Designing a minibinder against a GntR family regulator

A helical surface that mixes hydrophobic side chains with acidic and basic ones poses a double problem. A binder must cover the nonpolar groups while compensating the charges that it screens from water. The site considered here is such a surface, on a GntR family transcriptional regulator from Roseobacteraceae.

The target sequence, possibly a single domain, is: MVSQISVDQFLSIFELRSALEPFAIRLAHQRKPVDAAKQAQDMLKRGWNAVASKDVSLQINLDYEFHEMIYGWAGNPAIRDTMRTNWNHIRRSMGVVLRRGVASKTSWEEHDRIIAALMRSDVELAEDEMRQHIERAQEKTAALLSEC

The starting minibinder, of 94 residues, is: SDDDEEARDVVRHNKRVAEDFLEYFEESGQISRRDARRGERILKRLDDGERKYRRIMEKFFRFLAENVDIKNPDLKEFFYLRADWLEERLEEVD

Backbone model:
């Protein structure tokens, strides 16, 4: 059972993500390692395999790992630490969404578009794709939580 | 079946990604008009319901890697890695 306090905290965290994660993309563009393309393709491959397996716990962990990869590339420890603190709340709500089968393939399509924009050095598109990704996730999660 | 639905989803997604890249390269002048037409013909085979979709997408990403001006080596490597992943999936299925 999700309390009203947990819902409010969850929505507040999505607002924070909407500000920080597009900025993390801009820093990642500047700072990503020489093997970023390999890291990204390996992550996307694992994500698609997890969708096919229908293993919800693995899907949640890999979604976290995708965003963590971006935070690592951004090279700003404050962003990484802030987002780690908040992932426990996000992870709990993801369990509700993913058990309902609502968004797993779409999320990895969105991850792929973010990466594709980064790989062609289109920073503004990559930021916009990340922002939209977070907004869609917020909307889906908020809708499901309000049904409770 | 679940395998058929997954295959259609992967094809749809990769086709959209491929179309976005082809448009980007044509608009930015990184691919010749002739090579852009070749790329379009490869993608049209997916519209004809080609069941070897992974082979087609593997060939398309290698085509991009070989025919795009090497201004962005990260993108070139990404295309080869994507093609390798699609080739690997062909071996797993076959």
């Amino acid at each position: 059972m999700v309390s009203q306090i947990s819902v409010d905290q969850f929505l507040s965290i999505f607002e924070l993500r909407s500000a920080l994660e597009p900025f993390a993309i801009r820093l990642a563009h500047q700072r990503k390692p020489v093997d970023a393309a390999k890291q990204a393709q390996d992550m996307l491959k694992r994500g698609w395999n997890a969708v096919a397996s229908k293993d919800v716990s693995l899907q949640i962990n890999l979604d976290y790992e995708f965003h963590e990869m971006i935070y690592g590339w951004a090279g700003n420890p404050a962003i990484r630490d802030t987002m780690r603190t908040n992932w426990n709340h996000i992870r709990r709500s993801m369990g509700v969404v993913l058990r309902r089968g609502v968004a797993s393939k779409t999320s990895w399509e969105e991850h792929d578009r973010i990466i594709a924009a980064l790989m062609r050095s289109d920073v503004e598109l990559a930021e916009d794709e990340m922002r939209q990704h977070i907004e869609r996730a917020q909307e889906k999660t908020a809708a499901l939580l309000s049904e409770c | 079946s679940d395998d058929d639905e997954e295959a259609r989803d992967v094809v749809r997604h990769n086709k959209r990604v491929a179309e976005d890249f082809l448009e980007y390269f044509e608009e930015s002048g990184q691919i010749s008009r002739r090579d852009a037409r070749r790329g379009e013909r490869i993608l049209k085979r997916l519209d004809d319901g080609e069941r070897k979709y992974r082979r087609i997408m593997e060939k398309f990403f290698r085509f991009l890697a070989e025919n795009v001006d090497i201004k962005n080596p990260d993108l070139k490597e990404f295309f080869y890695l994507r093609a390798d992943w699609l080739e690997e999936r062909l071996e797993e299925v076959d």

All structures and binding outcomes described here are predicted, not measured. The binder meets the target through helices 1 and 4 and one loop residue. Each design is made from, and compared with, the best so far, called the reference.

The first design, K52G+M57L, alters the binder's Lys52 in a loop and Met57 in helix 3, neither in steady contact with the target. This variant is thought to leave the binder far better able to bind, and it becomes the reference. The new residues make no steady contact either, so the interface does not explain the gain. Glycine may ease a turn, or leucine may suit the fold, but neither swap can be credited alone.

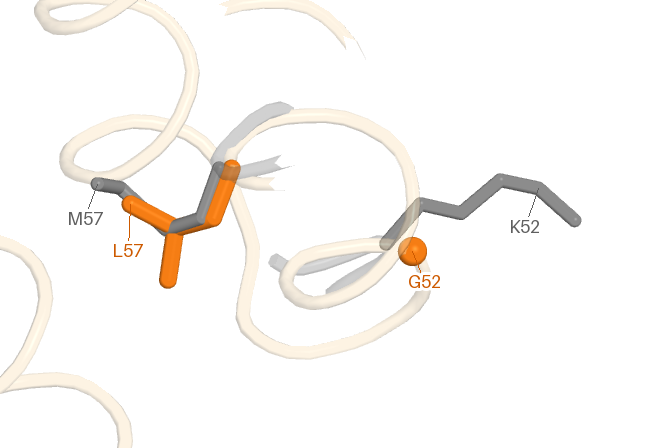
K52G+M57L, with old side chains gray and new ones orange; target residues, blue in close-ups, are here too distant to draw. Each close-up shows one of several predicted models, with close polar atoms joined by dashes; the discussion ignores those that don't recur across predictions.

L81Y+L90V changes two leucines in helix 4: Leu81 lies against the target's Ala37, Lys38 and Gln41, while Leu90 has no lasting partner on the target. The pair appears to have essentially no effect on predicted binding, and the reference stands. Tyr81 meets the same three residues, suggesting that a ring can stand in for leucine in this setting.

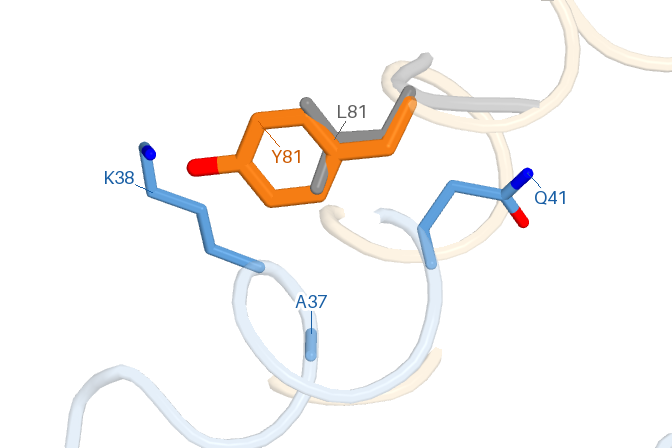
L81Y beside the target's Ala37, Lys38 and Gln41.

L81N exchanges that same Leu81, with its three target neighbours, for a polar amide. Predicted affinity declines steeply from the reference. Asn81 keeps only Gln41, the binder shifts, and its Asn72 loses hydrogen bonds to the target's Met119 backbone and Ser121. Asparagine probably offers too little nonpolar surface for alanine and the hydrocarbon stem of lysine.

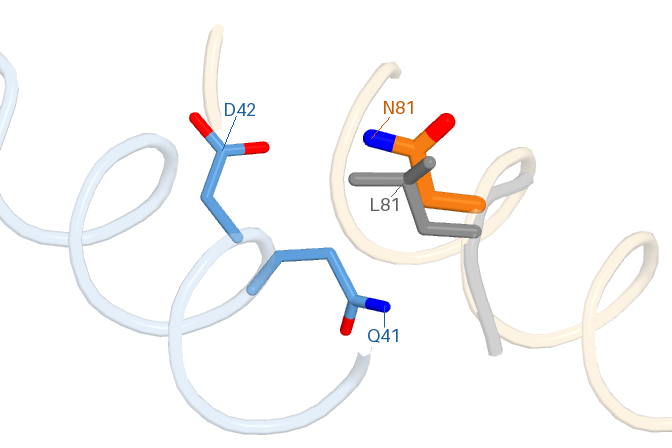
L81N near the target's Gln41 and Asp42, with the old binder overlaid on the new pose.

F78I replaces the helix 4 phenylalanine that nestles among the target's Gln41, Leu44, Ile115 and Met119. The variant is expected to be far less able to bind. No reliable placement of the binder emerges, so new contacts cannot be assigned. The shorter, β-branched isoleucine plausibly fails to fill the hydrophobic patch covered by the ring.

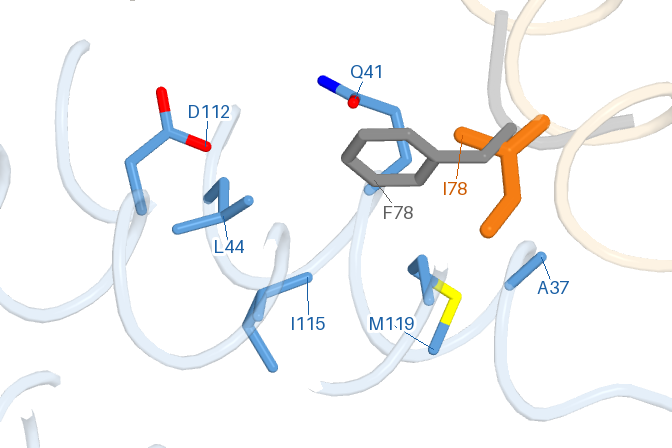
F78I, overlaid on the reference pose, among the target's Gln41, Leu44, Ile115 and Met119.

R82L acts one helical turn along, where Arg82 hydrogen-bonds to the target's Gln41 and forms a salt bridge with its Asp112. The swap appears to impair modelled binding severely. The position of the binder becomes uncertain, presumably because leucine can supply neither polar interaction.

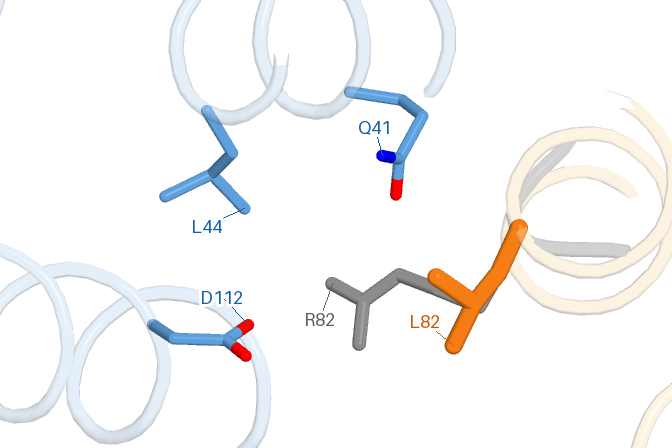
R82L, overlaid on the reference pose, with the target's Gln41, Leu44 and Asp112.

E91A trims a helix 4 glutamate that has no steady target contact. Computed affinity shows no real departure from the reference, which is retained. Ala91 is equally uninvolved, so this charge seems dispensable.

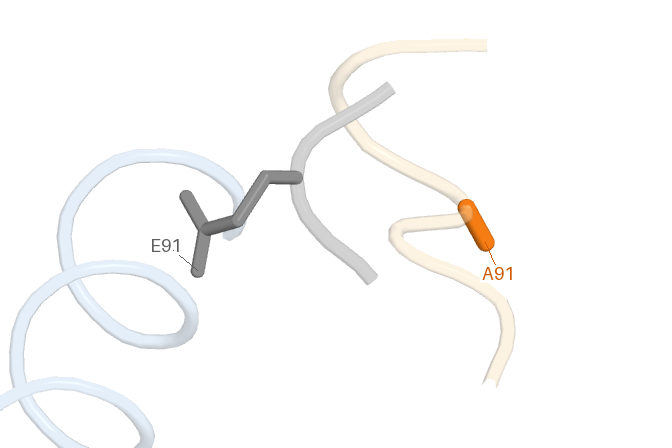
E91A, with the old binder overlaid on the new pose and no target residue near enough to draw.

R82E reverses the charge of Arg82, the partner of the target's Gln41 and Asp112. This is predicted to leave the binder much less able to bind, and no dependable bound arrangement is found. Glutamate would likely repel Asp112. Since neutral leucine also fares badly, however, the loss of arginine's interactions may be explanation enough.

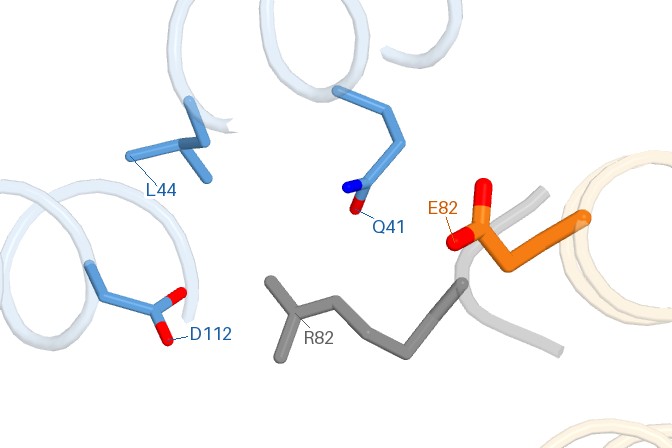
R82E, overlaid on the reference pose, with the target's Gln41, Leu44 and Asp112.

H13Y+L81H involves both contact helices. His13, in helix 1, touches the target's Trp48, Glu109 and Asp112 and hydrogen-bonds to the last, while Leu81 meets the target's Ala37, Lys38 and Gln41. Together the swaps appear to weaken predicted binding greatly. Tyr13 bonds to the Glu109 backbone but gives up Trp48 and the Asp112 hydrogen bond, whereas His81 keeps leucine's neighbours. The bulkier ring at 13, the added polarity at 81, or both could be responsible.

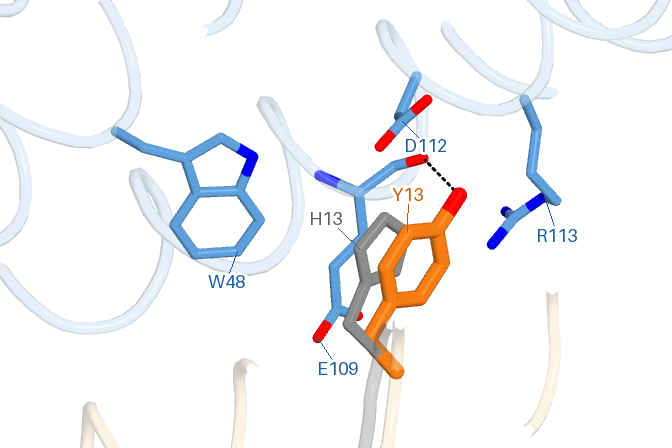
H13Y with the target's Trp48, Glu109, Asp112 and Arg113.

W85F shrinks the helix 4 aromatic that rests on the target's Lys45 and Trp48. Predicted affinity improves on the reference, and the swap is carried forward. Phe85 keeps both partners and the binder's Phe78 now reaches the target's Ala37, although the hydrogen bonds of binder Asn72 are lost. The smaller ring may let the helix settle more comfortably.

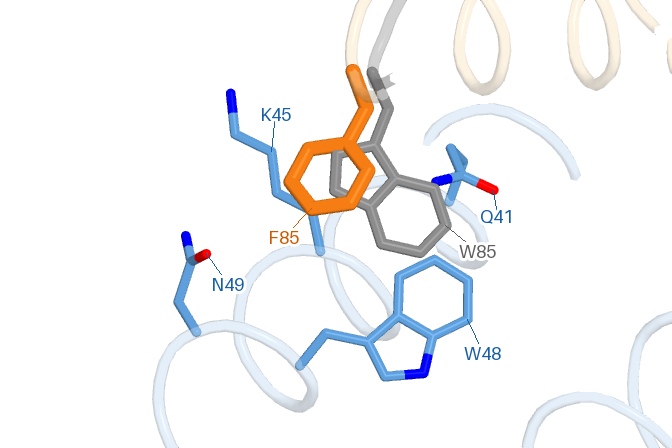
W85F with the target's Gln41, Lys45, Trp48 and Asn49.

R16V removes a helix 1 arginine lying close to the like charge of the target's Arg113. The variant is expected to be less able to bind. Val16 makes no steady contact, and relief of repulsion would suggest the opposite result. One possibility is that valine, a poor helix former, unsettles helix 1.

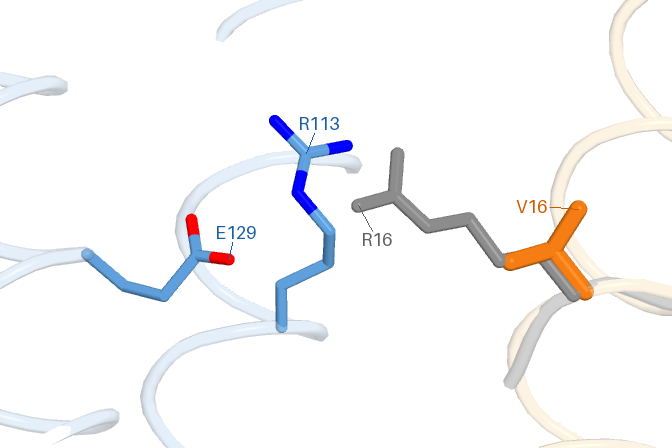
R16V with the target's Arg113 and Glu129.

L81Y now comes alone, in a reference whose Leu81 touches the target's Lys38 and Gln41. It appears to impair computed binding. Tyr81 keeps Gln41 but trades Lys38 for Lys45. The earlier, neutral design with this tyrosine carried Trp85 and Val90, so tolerance of the ring seems to depend on the rest of the helix.

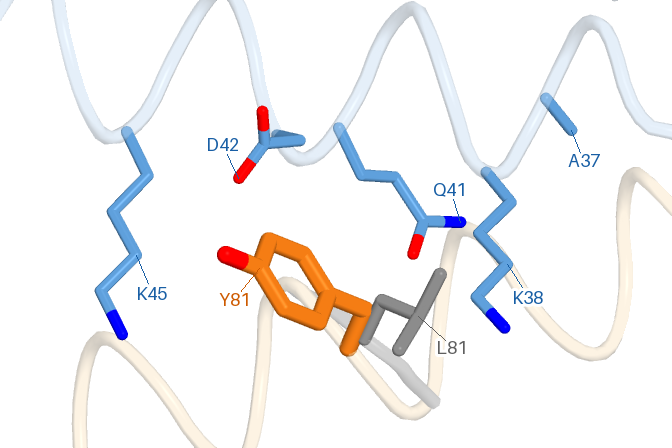
L81Y with the target's Ala37, Lys38, Gln41, Asp42 and Lys45.

E87L makes a hydrophobic residue of a helix 4 glutamate that does not steadily engage the target. Modelled affinity rises, and this design becomes the reference. Leu87 has no steady contact either, but helix 1 changes partners. His13 leans on the target's Trp48 rather than Glu109 and Asp112, and Arg16 leaves the target's Arg113 for a salt bridge with Glu109. This indirect exchange of repulsion for attraction may underlie the gain, even though the binder's Arg12 approaches the target's Lys105.

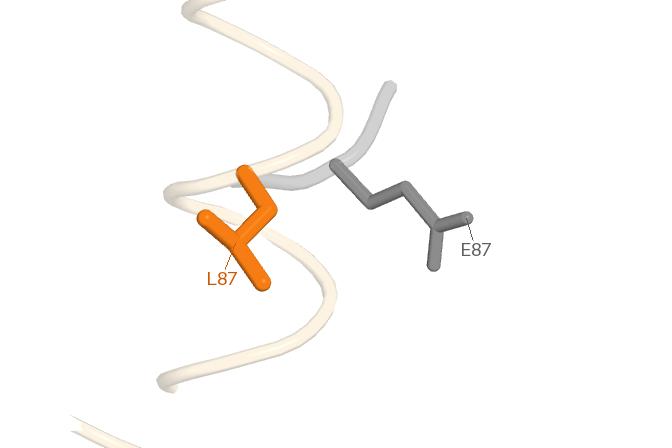
E87L, with no target residue near enough to draw.

R89L replaces a helix 4 arginine that lies against the target's Trp48. The binder is predicted to be far less able to bind. Leu89 holds no target contact, and the His13 contact with Trp48 and the Arg16 salt bridge also disappear. Leucine probably lacks the reach, and perhaps the positive charge, that suit arginine to an indole ring.

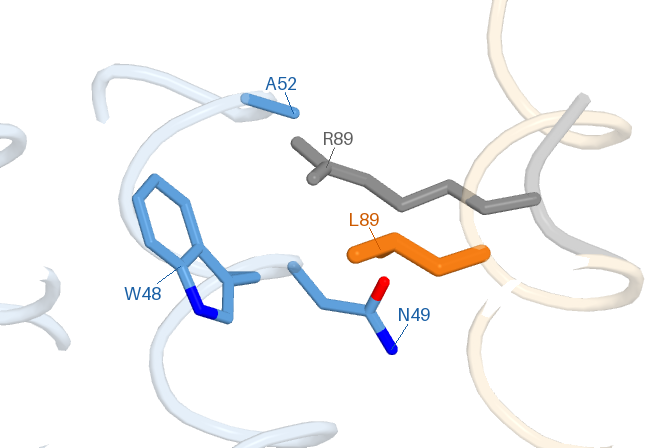
R89L with the target's Trp48, Asn49 and Ala52.

S28N alters a helix 1 serine with no regular partner on the target. The swap appears to reduce predicted binding. Asn28 gains no partner, while the binder's His13 moves from the target's Trp48 back to Glu109 and Asp112, and the Arg16 salt bridge is lost. Any effect is presumably indirect, and the local contacts do not explain it.

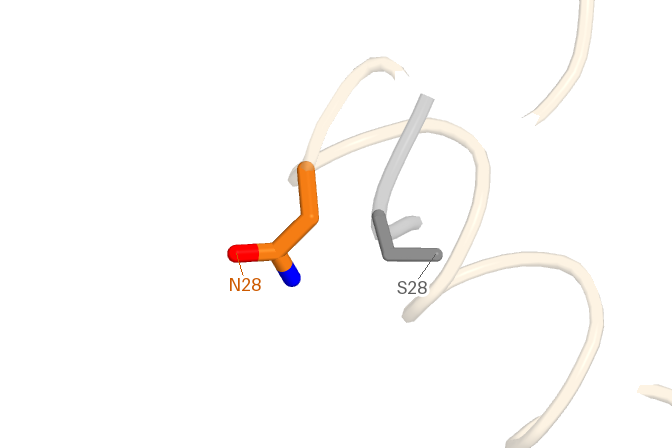
S28N, with no target residue near enough to draw.

F21Q substitutes an amide for a helix 1 ring that only grazes the target's Arg120. Computed affinity falls far below the reference. Gln21 hydrogen-bonds to Arg120, but the binder's Arg16, Phe85 and Arg89 lose their respective contacts with the target's Glu109, Gln41 and Trp48. The ring may help to position the binder's helices, a role that a new hydrogen bond would not replace.

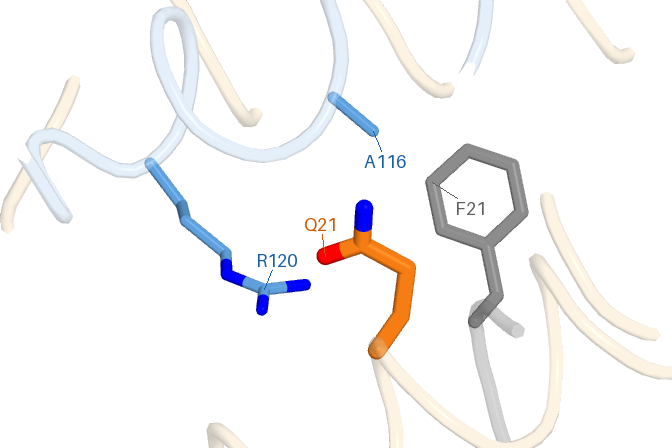
F21Q with the target's Ala116 and Arg120.

The best design overall is K52G+M57L+W85F+E87L, which has a confidently modelled interface and is predicted to bind far better than the start.

Its sequence is: SDDDEEARDVVRHNKRVAEDFLEYFEESGQISRRDARRGERILKRLDDGERGYRRILEKFFRFLAENVDIKNPDLKEFFYLRADFLLERLEEVD

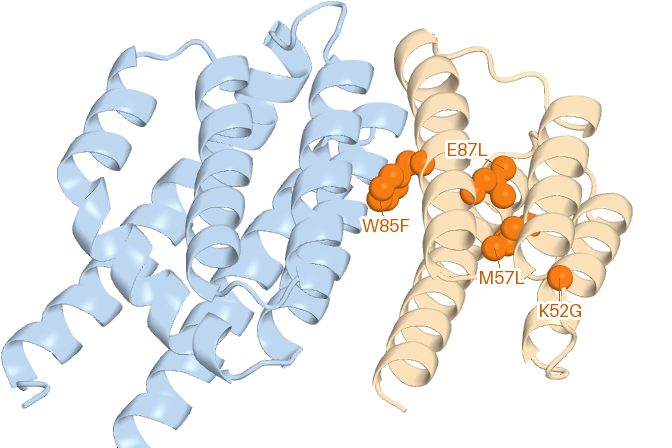
The final complex, with the target pale blue, the binder pale orange and side chains that differ from the start as orange spheres.

The predictions favor a binder whose helix 4 combines nonpolar cover with well-placed arginines. They call for Phe78 over the target's Leu44, Ile115 and Met119, Leu81 against its Lys38 and Gln41, and Arg82 paired with its Asp112. The target's Trp48 is best served by phenylalanine rather than tryptophan at 85 and by arginine at 89. In helix 1, the favored arrangement keeps Phe21, sets Arg16 opposite the target's Glu109 and places His13 by its Trp48 and Asp112, though His13 is never varied alone. Salt bridges from the binder's Asp9, Asp74 and Glu88 to the target's Lys105, Lys32 and Lys45 persist but are untested.

The predictions disfavor isoleucine at binder position 78, a small polar residue at 81 (or tyrosine, in the later background), glutamine at 21, asparagine at 28, and every replacement tried for the arginines at 16, 82 and 89. They also favor Leu87 and the pairing of Gly52 with Leu57, so residues outside the contact surface deserve attention alongside those within it.